Interviewer: The target is a resolvase/invertase-type recombinase catalytic domain-containing protein from Carbonactinospora thermoautotrophica.

Target sequence: MPPLVFGYVRASNVVDAATYVDRLQRAAVCEGMVLVDVFVERDSSHTAFFAMLDRLCFDEAEGVLVLAEQHWDDEFRMLAAQFIDDSGAWLYVVREVEHSS

Starting binder: MEREEERERRRRQKRVIIMFAYRIFQIRSQMNDLEEAGELTEEDAEELLEQLEEIEEDFKEFVKEEGLDLEDYNYIFDVIESIRERLLEVIQ

Predicted structure:
Amino acid sequence: MPPLVFGYVRASNVVDAATYVDRLQRAAVCEGMVLVDVFVERDSSHTAFFAMLDRLCFDEAEGVLVLAEQHWDDEFRMLAAQFIDDSGAWLYVVREVEHSS
Amino acid sequence: MEREEERERRRRQKRVIIMFAYRIFQIRSQMNDLEEAGELTEEDAEELLEQLEEIEEDFKEFVKEEGLDLEDYNYIFDVIESIRERLLEVIQ
């Protein structure tokens, strides 16, 4: 059974959010993962992040995908990885793969 | 049966830890918003520090009462100390 994963993105508007979700979806397909939900953060409160952690406690996903260019400040990035790990999941940072065809 | 009860206990503990972490990050977010607006007053900083210290006390008590190891949560305490230091700079 393929791994079930969540996505987490920070986006200030709907167009950017849709773009980021599409990129996570493509990365999930490439890695053989099933993206079951995406949590979109629109402000500095981290509300969506902690809601995601709570759902991880119910084993709804085993991993979390984030985009490399979604710049968490360095302090939060280190903490986010630890929070996700303590919730029983792993963090995967998706880097842009350039294709020419 | 014992396996299931242990799993449920662990889940409850994790969810409570997440709740404390969220409350701490709400304080951090409020502090950051006020600071960016140039509106973080000594009174605001004192109120946020009081809230932070109450959360920290409750969190330590929970960890001890559940038989968990405080050293496993140093990453959370590091956040608390970072916030405290910034608030104390305003209060002085």

Designer: Every structure and binding effect discussed here is computed, not measured.

Interviewer: What comes of phenylalanine in place of Arg28, in the binder's first helix?

Designer: The arginine forms salt bridges with the target's Asp73 and Glu75. The predicted effect is negative. The ring rests against Glu75, but probably cannot make up for the lost charge pairing.

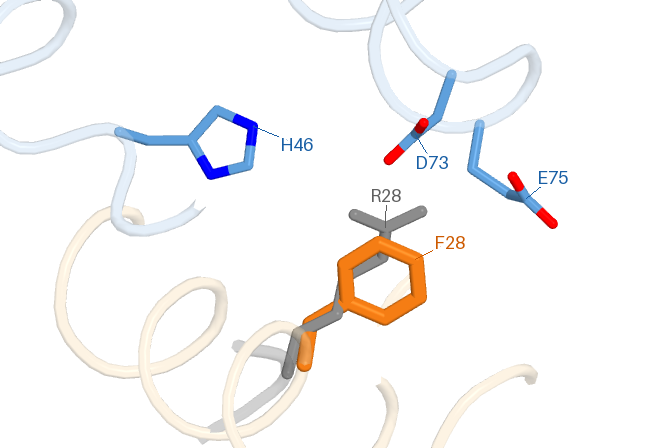
Phenylalanine (orange) in place of Arg28 (gray), with the target's His46, Asp73 and Glu75 (blue). Throughout, dashed lines are the polar contacts of just the one model drawn; the discussion ignores those that don't recur across predictions.

Interviewer: And methionine in place of Ile18, on the same helix?

Designer: Ile18 lies against the target's Phe50 and Leu53. This design is a poorer predicted binder. Methionine keeps only Leu53, so it seems to fit these surroundings less snugly.

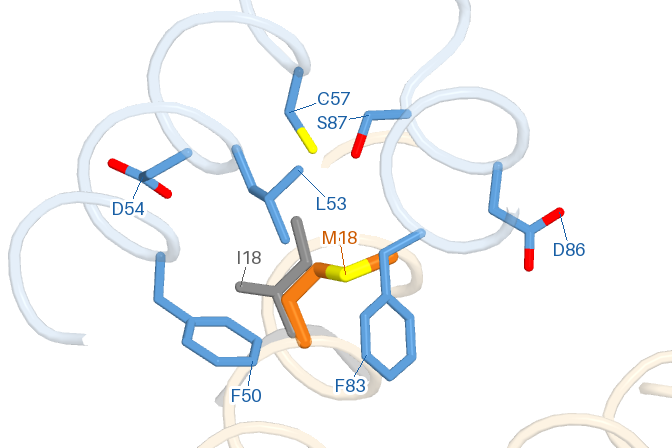
Methionine in place of Ile18, with target residues including Phe50 and Leu53.

Interviewer: What about leucine in place of Phe25?

Designer: The ring sits among the target's His46, Phe50, Phe76 and Phe83. The design comes out far behind in the prediction. Leucine gains Leu79 but loses His46 and Phe83; a short, branched side chain may not span this aromatic patch.

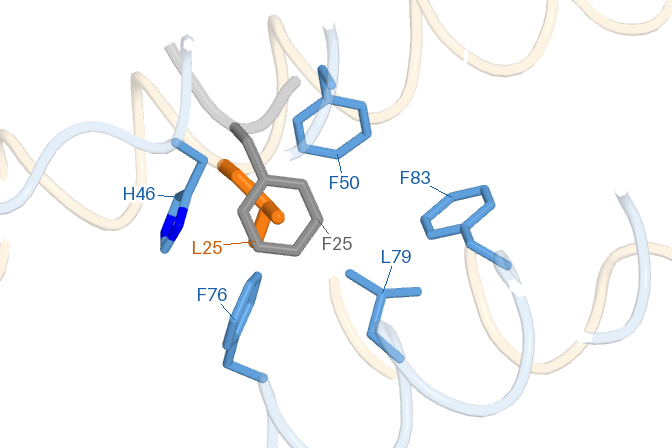
Leucine in place of Phe25, with the target's His46, Phe50, Phe76, Leu79 and Phe83.

Interviewer: Suppose the binder has tyrosine in place of Ala21?

Designer: Alanine touches the target's Phe50 and Phe83. The calculation strongly disfavors the mutation. Tyrosine meets the same rings, but binder Lys14 leaves target Cys57, and binder Tyr22 loses its hydrogen bond to target Thr47. The added bulk may push the helix away.

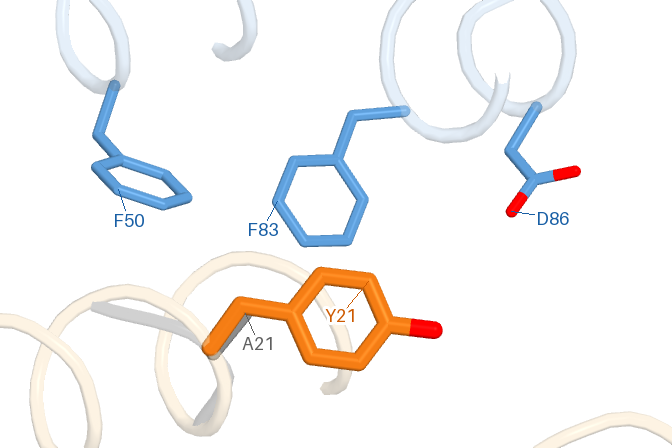
Tyrosine in place of Ala21, with the target's Phe50, Phe83 and Asp86.

Interviewer: How does methionine in place of Arg11 fare?

Designer: Arg11 lies along the target's Cys57 and Phe58 and hydrogen-bonds to the Cys57 backbone. The design falls behind in the prediction. Methionine touches both residues but cannot donate that bond, which likely explains the loss.

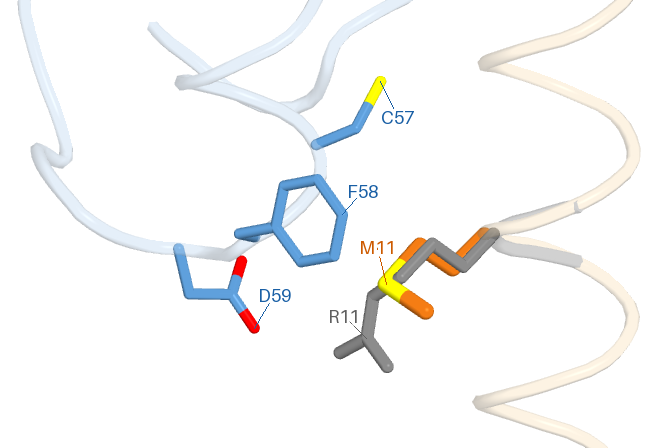
Methionine in place of Arg11, with the target's Cys57, Phe58 and Asp59.

Interviewer: And arginine in place of Asp33?

Designer: Asp33 hydrogen-bonds to Ser44 in a target loop. The predicted effect is about neutral. Arginine finds no lasting partner, suggesting that the original bond contributes little.

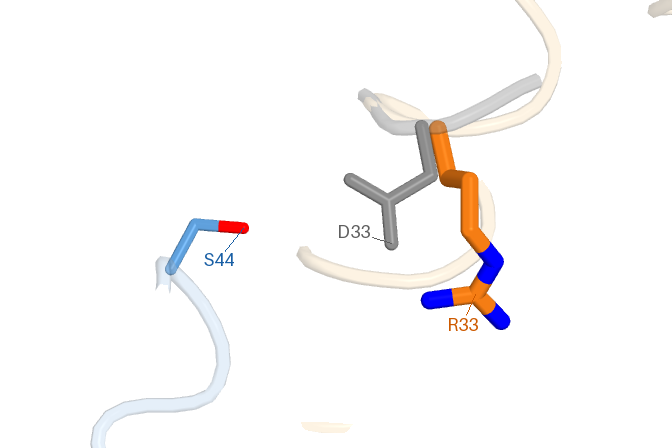
Arginine in place of Asp33, with the target's Ser44.

Interviewer: What does lysine in place of Phe25 do?

Designer: It replaces the ring nestled among the target's His46, Phe50, Phe76 and Phe83. This is a much poorer predicted binder, and its placement on the target is uncertain. Burying a charge among oily side chains is probably too costly.

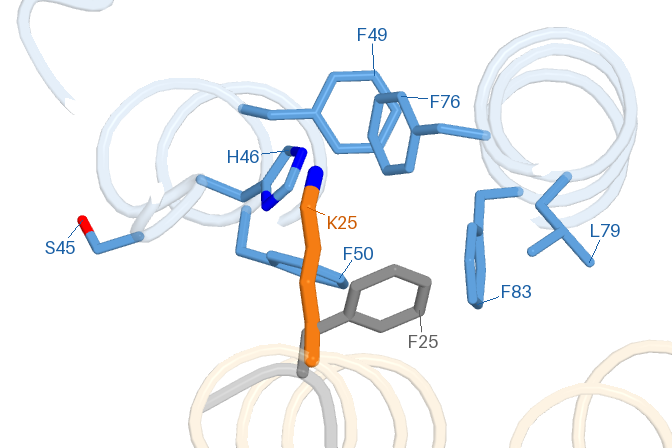
Lysine in place of Phe25, overlaid on the parent's pose, with target residues including Phe50, Phe76 and Phe83.

Interviewer: What about histidine in place of Tyr22, methionine in place of Phe25 and phenylalanine in place of Arg28, together?

Designer: Tyr22 touches the target's Thr47 and Phe50, hydrogen-bonding to the threonine. Phe25 fills the aromatic patch, and Arg28 pairs with target Asp73 and Glu75. The combination is favored by the calculation and becomes the parent sequence.

His22 keeps both neighbors without the bond, Met25 touches target His46, Phe50, Phe76 and Leu79, and Phe28 lies against both acids. Elsewhere, binder Ile17 reaches target Phe83, Ala21 reaches Leu79, and Ser29 hydrogen-bonds to His46. The helix may settle differently, but no single mutation can take the credit, and Phe28 alone was disfavored.

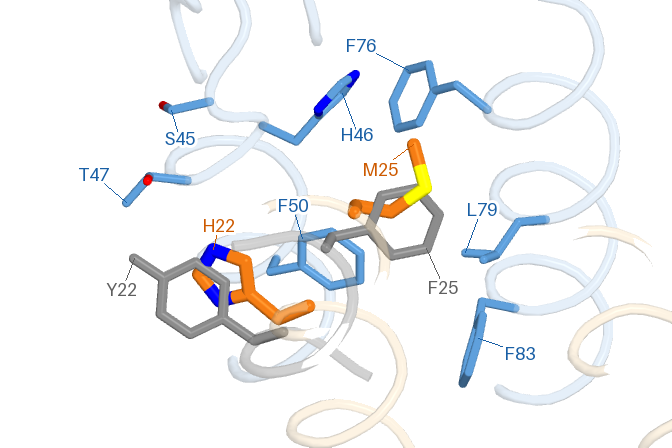
Methionine in place of Phe25 and histidine in place of Tyr22, with target residues including His46, Thr47, Phe50 and Phe76.

Interviewer: On that parent, what of isoleucine in place of Ala21?

Designer: Alanine now touches the target's Phe50, Leu79 and Phe83. The predicted effect is negative. Isoleucine keeps these, and binder Tyr75 gains Leu79, but binder His22, Ser29 and Ile76 lose their respective contacts with target Thr47, His46 and Phe83. Crowding is the likely cause.

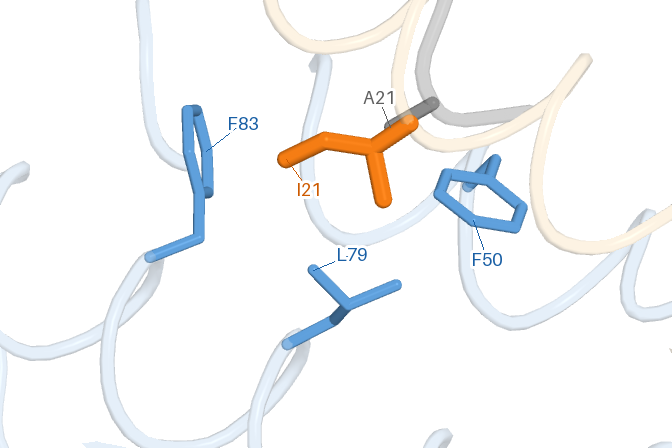
Isoleucine in place of Ala21, with the target's Phe50, Leu79 and Phe83.

Interviewer: And lysine in place of Arg15?

Designer: Arg15 forms a salt bridge with the target's Asp54 and lies against Cys57 and Phe58. The design comes out far behind in the prediction. Lysine keeps only the salt bridge, while binder Arg11 loses its backbone bond and His22 leaves target Thr47. Arginine's broad, flat tip apparently matters beyond its charge.

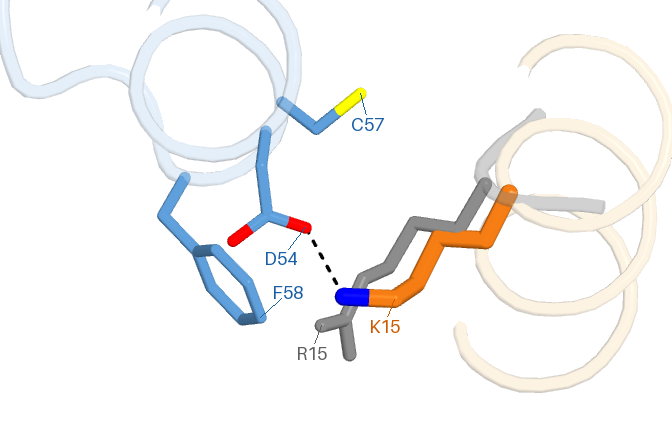
Lysine in place of Arg15, with the target's Asp54, Cys57 and Phe58.

Interviewer: Take leucine in place of Arg11, methionine in place of His22 and tyrosine in place of Val79, in the binder's third helix.

Designer: Arg11 holds the target's Cys57 backbone and touches Phe58, His22 meets Thr47 and Phe50, and Val79 meets Glu75 and Leu79. The calculation strongly disfavors this set and gives no reliable binding arrangement. Leucine cannot make arginine's hydrogen bond, but the blame cannot be divided.

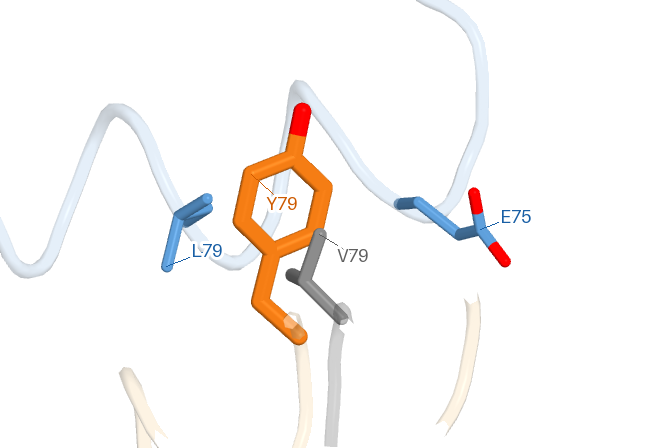
Tyrosine in place of Val79, with the target's Glu75 and Leu79.

Interviewer: What happens with leucine in place of Ala21?

Designer: Alanine is tucked against the target's Phe50, Leu79 and Phe83. The result is a far poorer predicted binder. Leucine loses Leu79, and binder Ile18, His22 and Phe28 part from target Phe50, Thr47 and Asp73, respectively. As with tyrosine and isoleucine, there seems to be too little room.

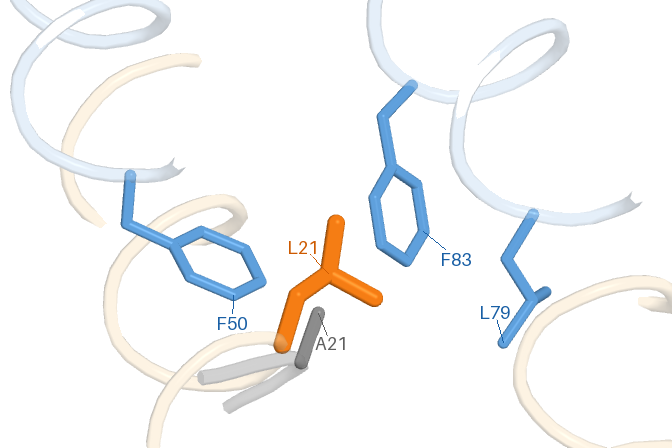
Leucine in place of Ala21, with the target's Phe50, Leu79 and Phe83.

Interviewer: And methionine in place of His22, by itself?

Designer: Histidine contacts the target's Thr47 and Phe50. The mutation is disfavored by the calculation. Methionine retains only Phe50, so a ring with a polar group may better suit this partly polar spot.

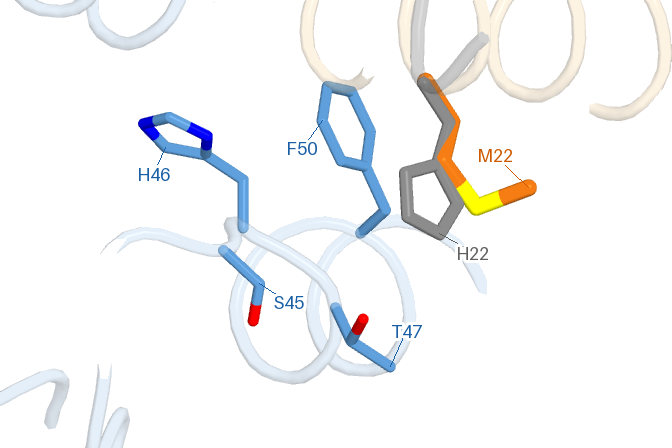
Methionine in place of His22, with the target's Ser45, His46, Thr47 and Phe50.

Interviewer: How about lysine in place of Arg11?

Designer: Arginine bonds to the target's Cys57 backbone and leans on Phe58. The predicted effect is strongly negative. Lysine only grazes Cys57, and binder His22 loses target Thr47. Charge alone seems no substitute for arginine's reach and hydrogen bonding.

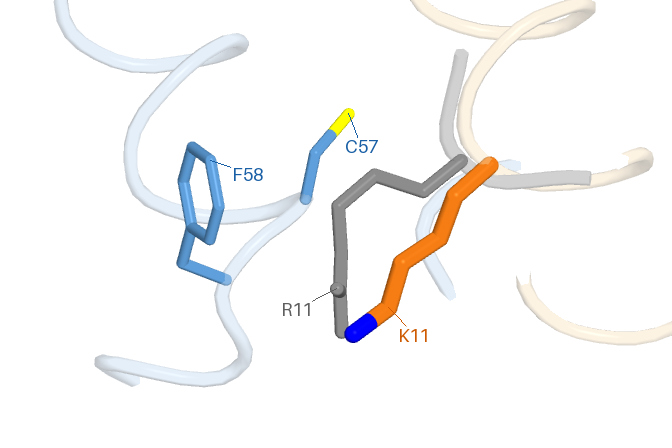
Lysine in place of Arg11, with the target's Cys57 and Phe58.

Interviewer: What follows from phenylalanine in place of Tyr75, in the third helix?

Designer: Tyrosine touches the target's Gln82 and Phe83 and hydrogen-bonds to Asp86. This design comes out ahead in the prediction and becomes the parent sequence. Phenylalanine gives up the bond, keeps Gln82 and Phe83 and adds Leu79, though binder Ile76 leaves Phe83. Without its hydroxyl, the ring may sit better on the nonpolar surface.

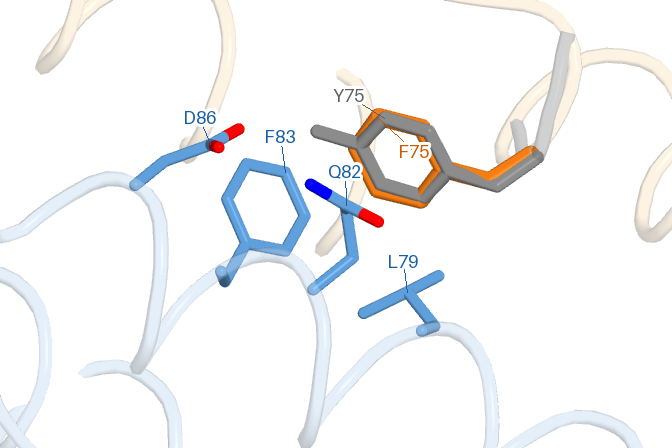
Phenylalanine in place of Tyr75, with the target's Leu79, Gln82, Phe83 and Asp86.

Interviewer: And methionine in place of Ile18 on this parent?

Designer: Here isoleucine touches the target's Phe50, Leu53 and Phe83. The design is a better predicted binder, so Met18 joins the parent sequence. Methionine leaves Phe50, keeps Leu53 and Phe83, and extends to Asp54 and Cys57. In the starting binder it reached only Leu53 and was disfavored, so its value appears to depend on the surrounding mutations.

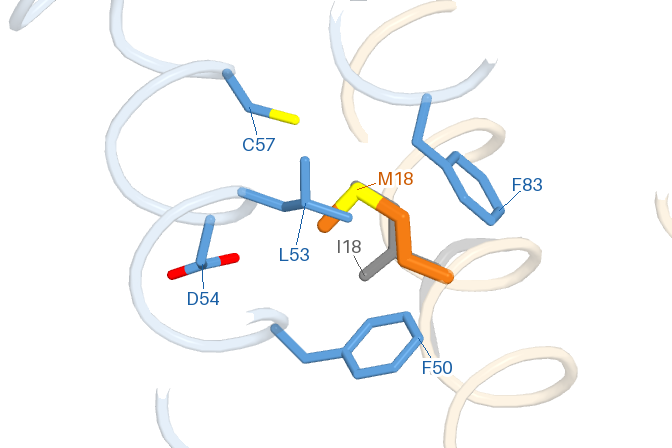
Methionine in place of Ile18, with the target's Phe50, Leu53, Asp54, Cys57 and Phe83.

Interviewer: What about lysine in place of Arg11, leucine in place of Met18 and valine in place of Arg86?

Designer: Arg11 holds the target's Cys57 backbone and Phe58, Met18 spans Leu53, Asp54, Cys57 and Phe83, and Arg86 only brushes Glu75. Together the mutations are heavily disfavored by the calculation.

Lys11 skims target Cys57 and Asp59, Leu18 keeps just Leu53 and Phe83, and Val86 has no steady partner. Binder His22 and Ser29 gain contacts with target Ser45 and Ser44, but binder Ser82 loses its bond to Glu75. Lys11 is a likely contributor, having been costly alone.

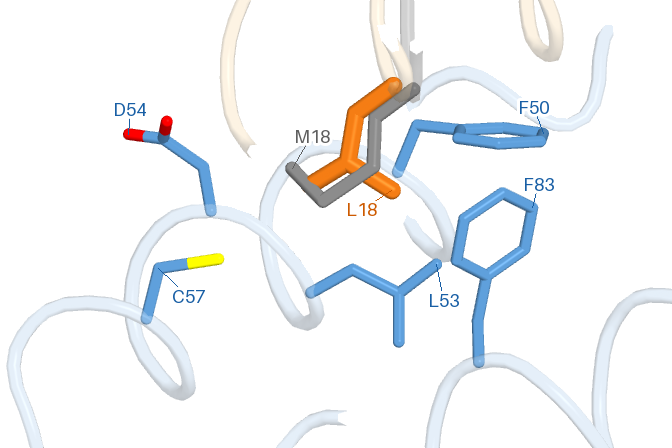
Leucine in place of Met18, with the target's Phe50, Leu53, Asp54, Cys57 and Phe83.

Interviewer: Which design is best overall?

Designer: The one carrying Met18, His22, Met25, Phe28 and Phe75. It is a far better predicted binder than the start, with a confidently modelled interface.

Final binder: MEREEERERRRRQKRVIMMFAHRIMQIFSQMNDLEEAGELTEEDAEELLEQLEEIEEDFKEFVKEEGLDLEDYNFIFDVIESIRERLLEVIQ

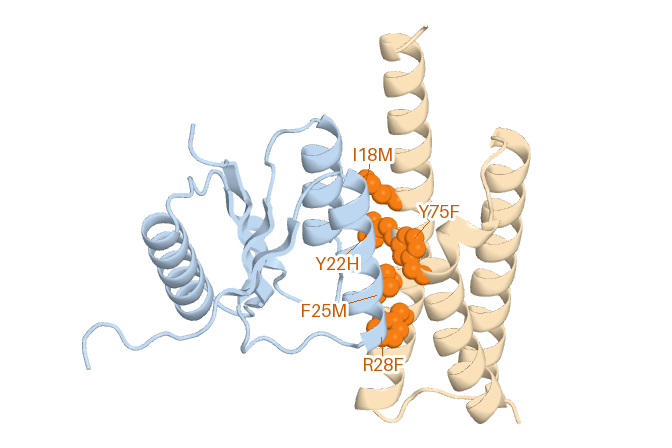
The final complex, with the target pale blue, the binder pale orange and side chains that differ from the start as orange spheres.

Interviewer: So what does this target want from a binder?

Designer: The predictions favor nonpolar cover for the target's Phe50, Leu53, Phe76, Leu79 and Phe83. On the binder, that means small alanine at 21, methionine or phenylalanine at 25, phenylalanine at 75 and, in the final surroundings, methionine at 18. Beside this patch they favor arginine at binder positions 11 and 15, engaging target Asp54, Cys57 and Phe58, and a polar ring at 22 facing target Thr47. Phenylalanine at 28 is supported only alongside His22 and Met25, while Asp33 appears dispensable.

The calculations argue against bulk at 21, leucine or lysine at 25, methionine at 11 or 22, and lysine as a stand-in for either Arg11 or Arg15.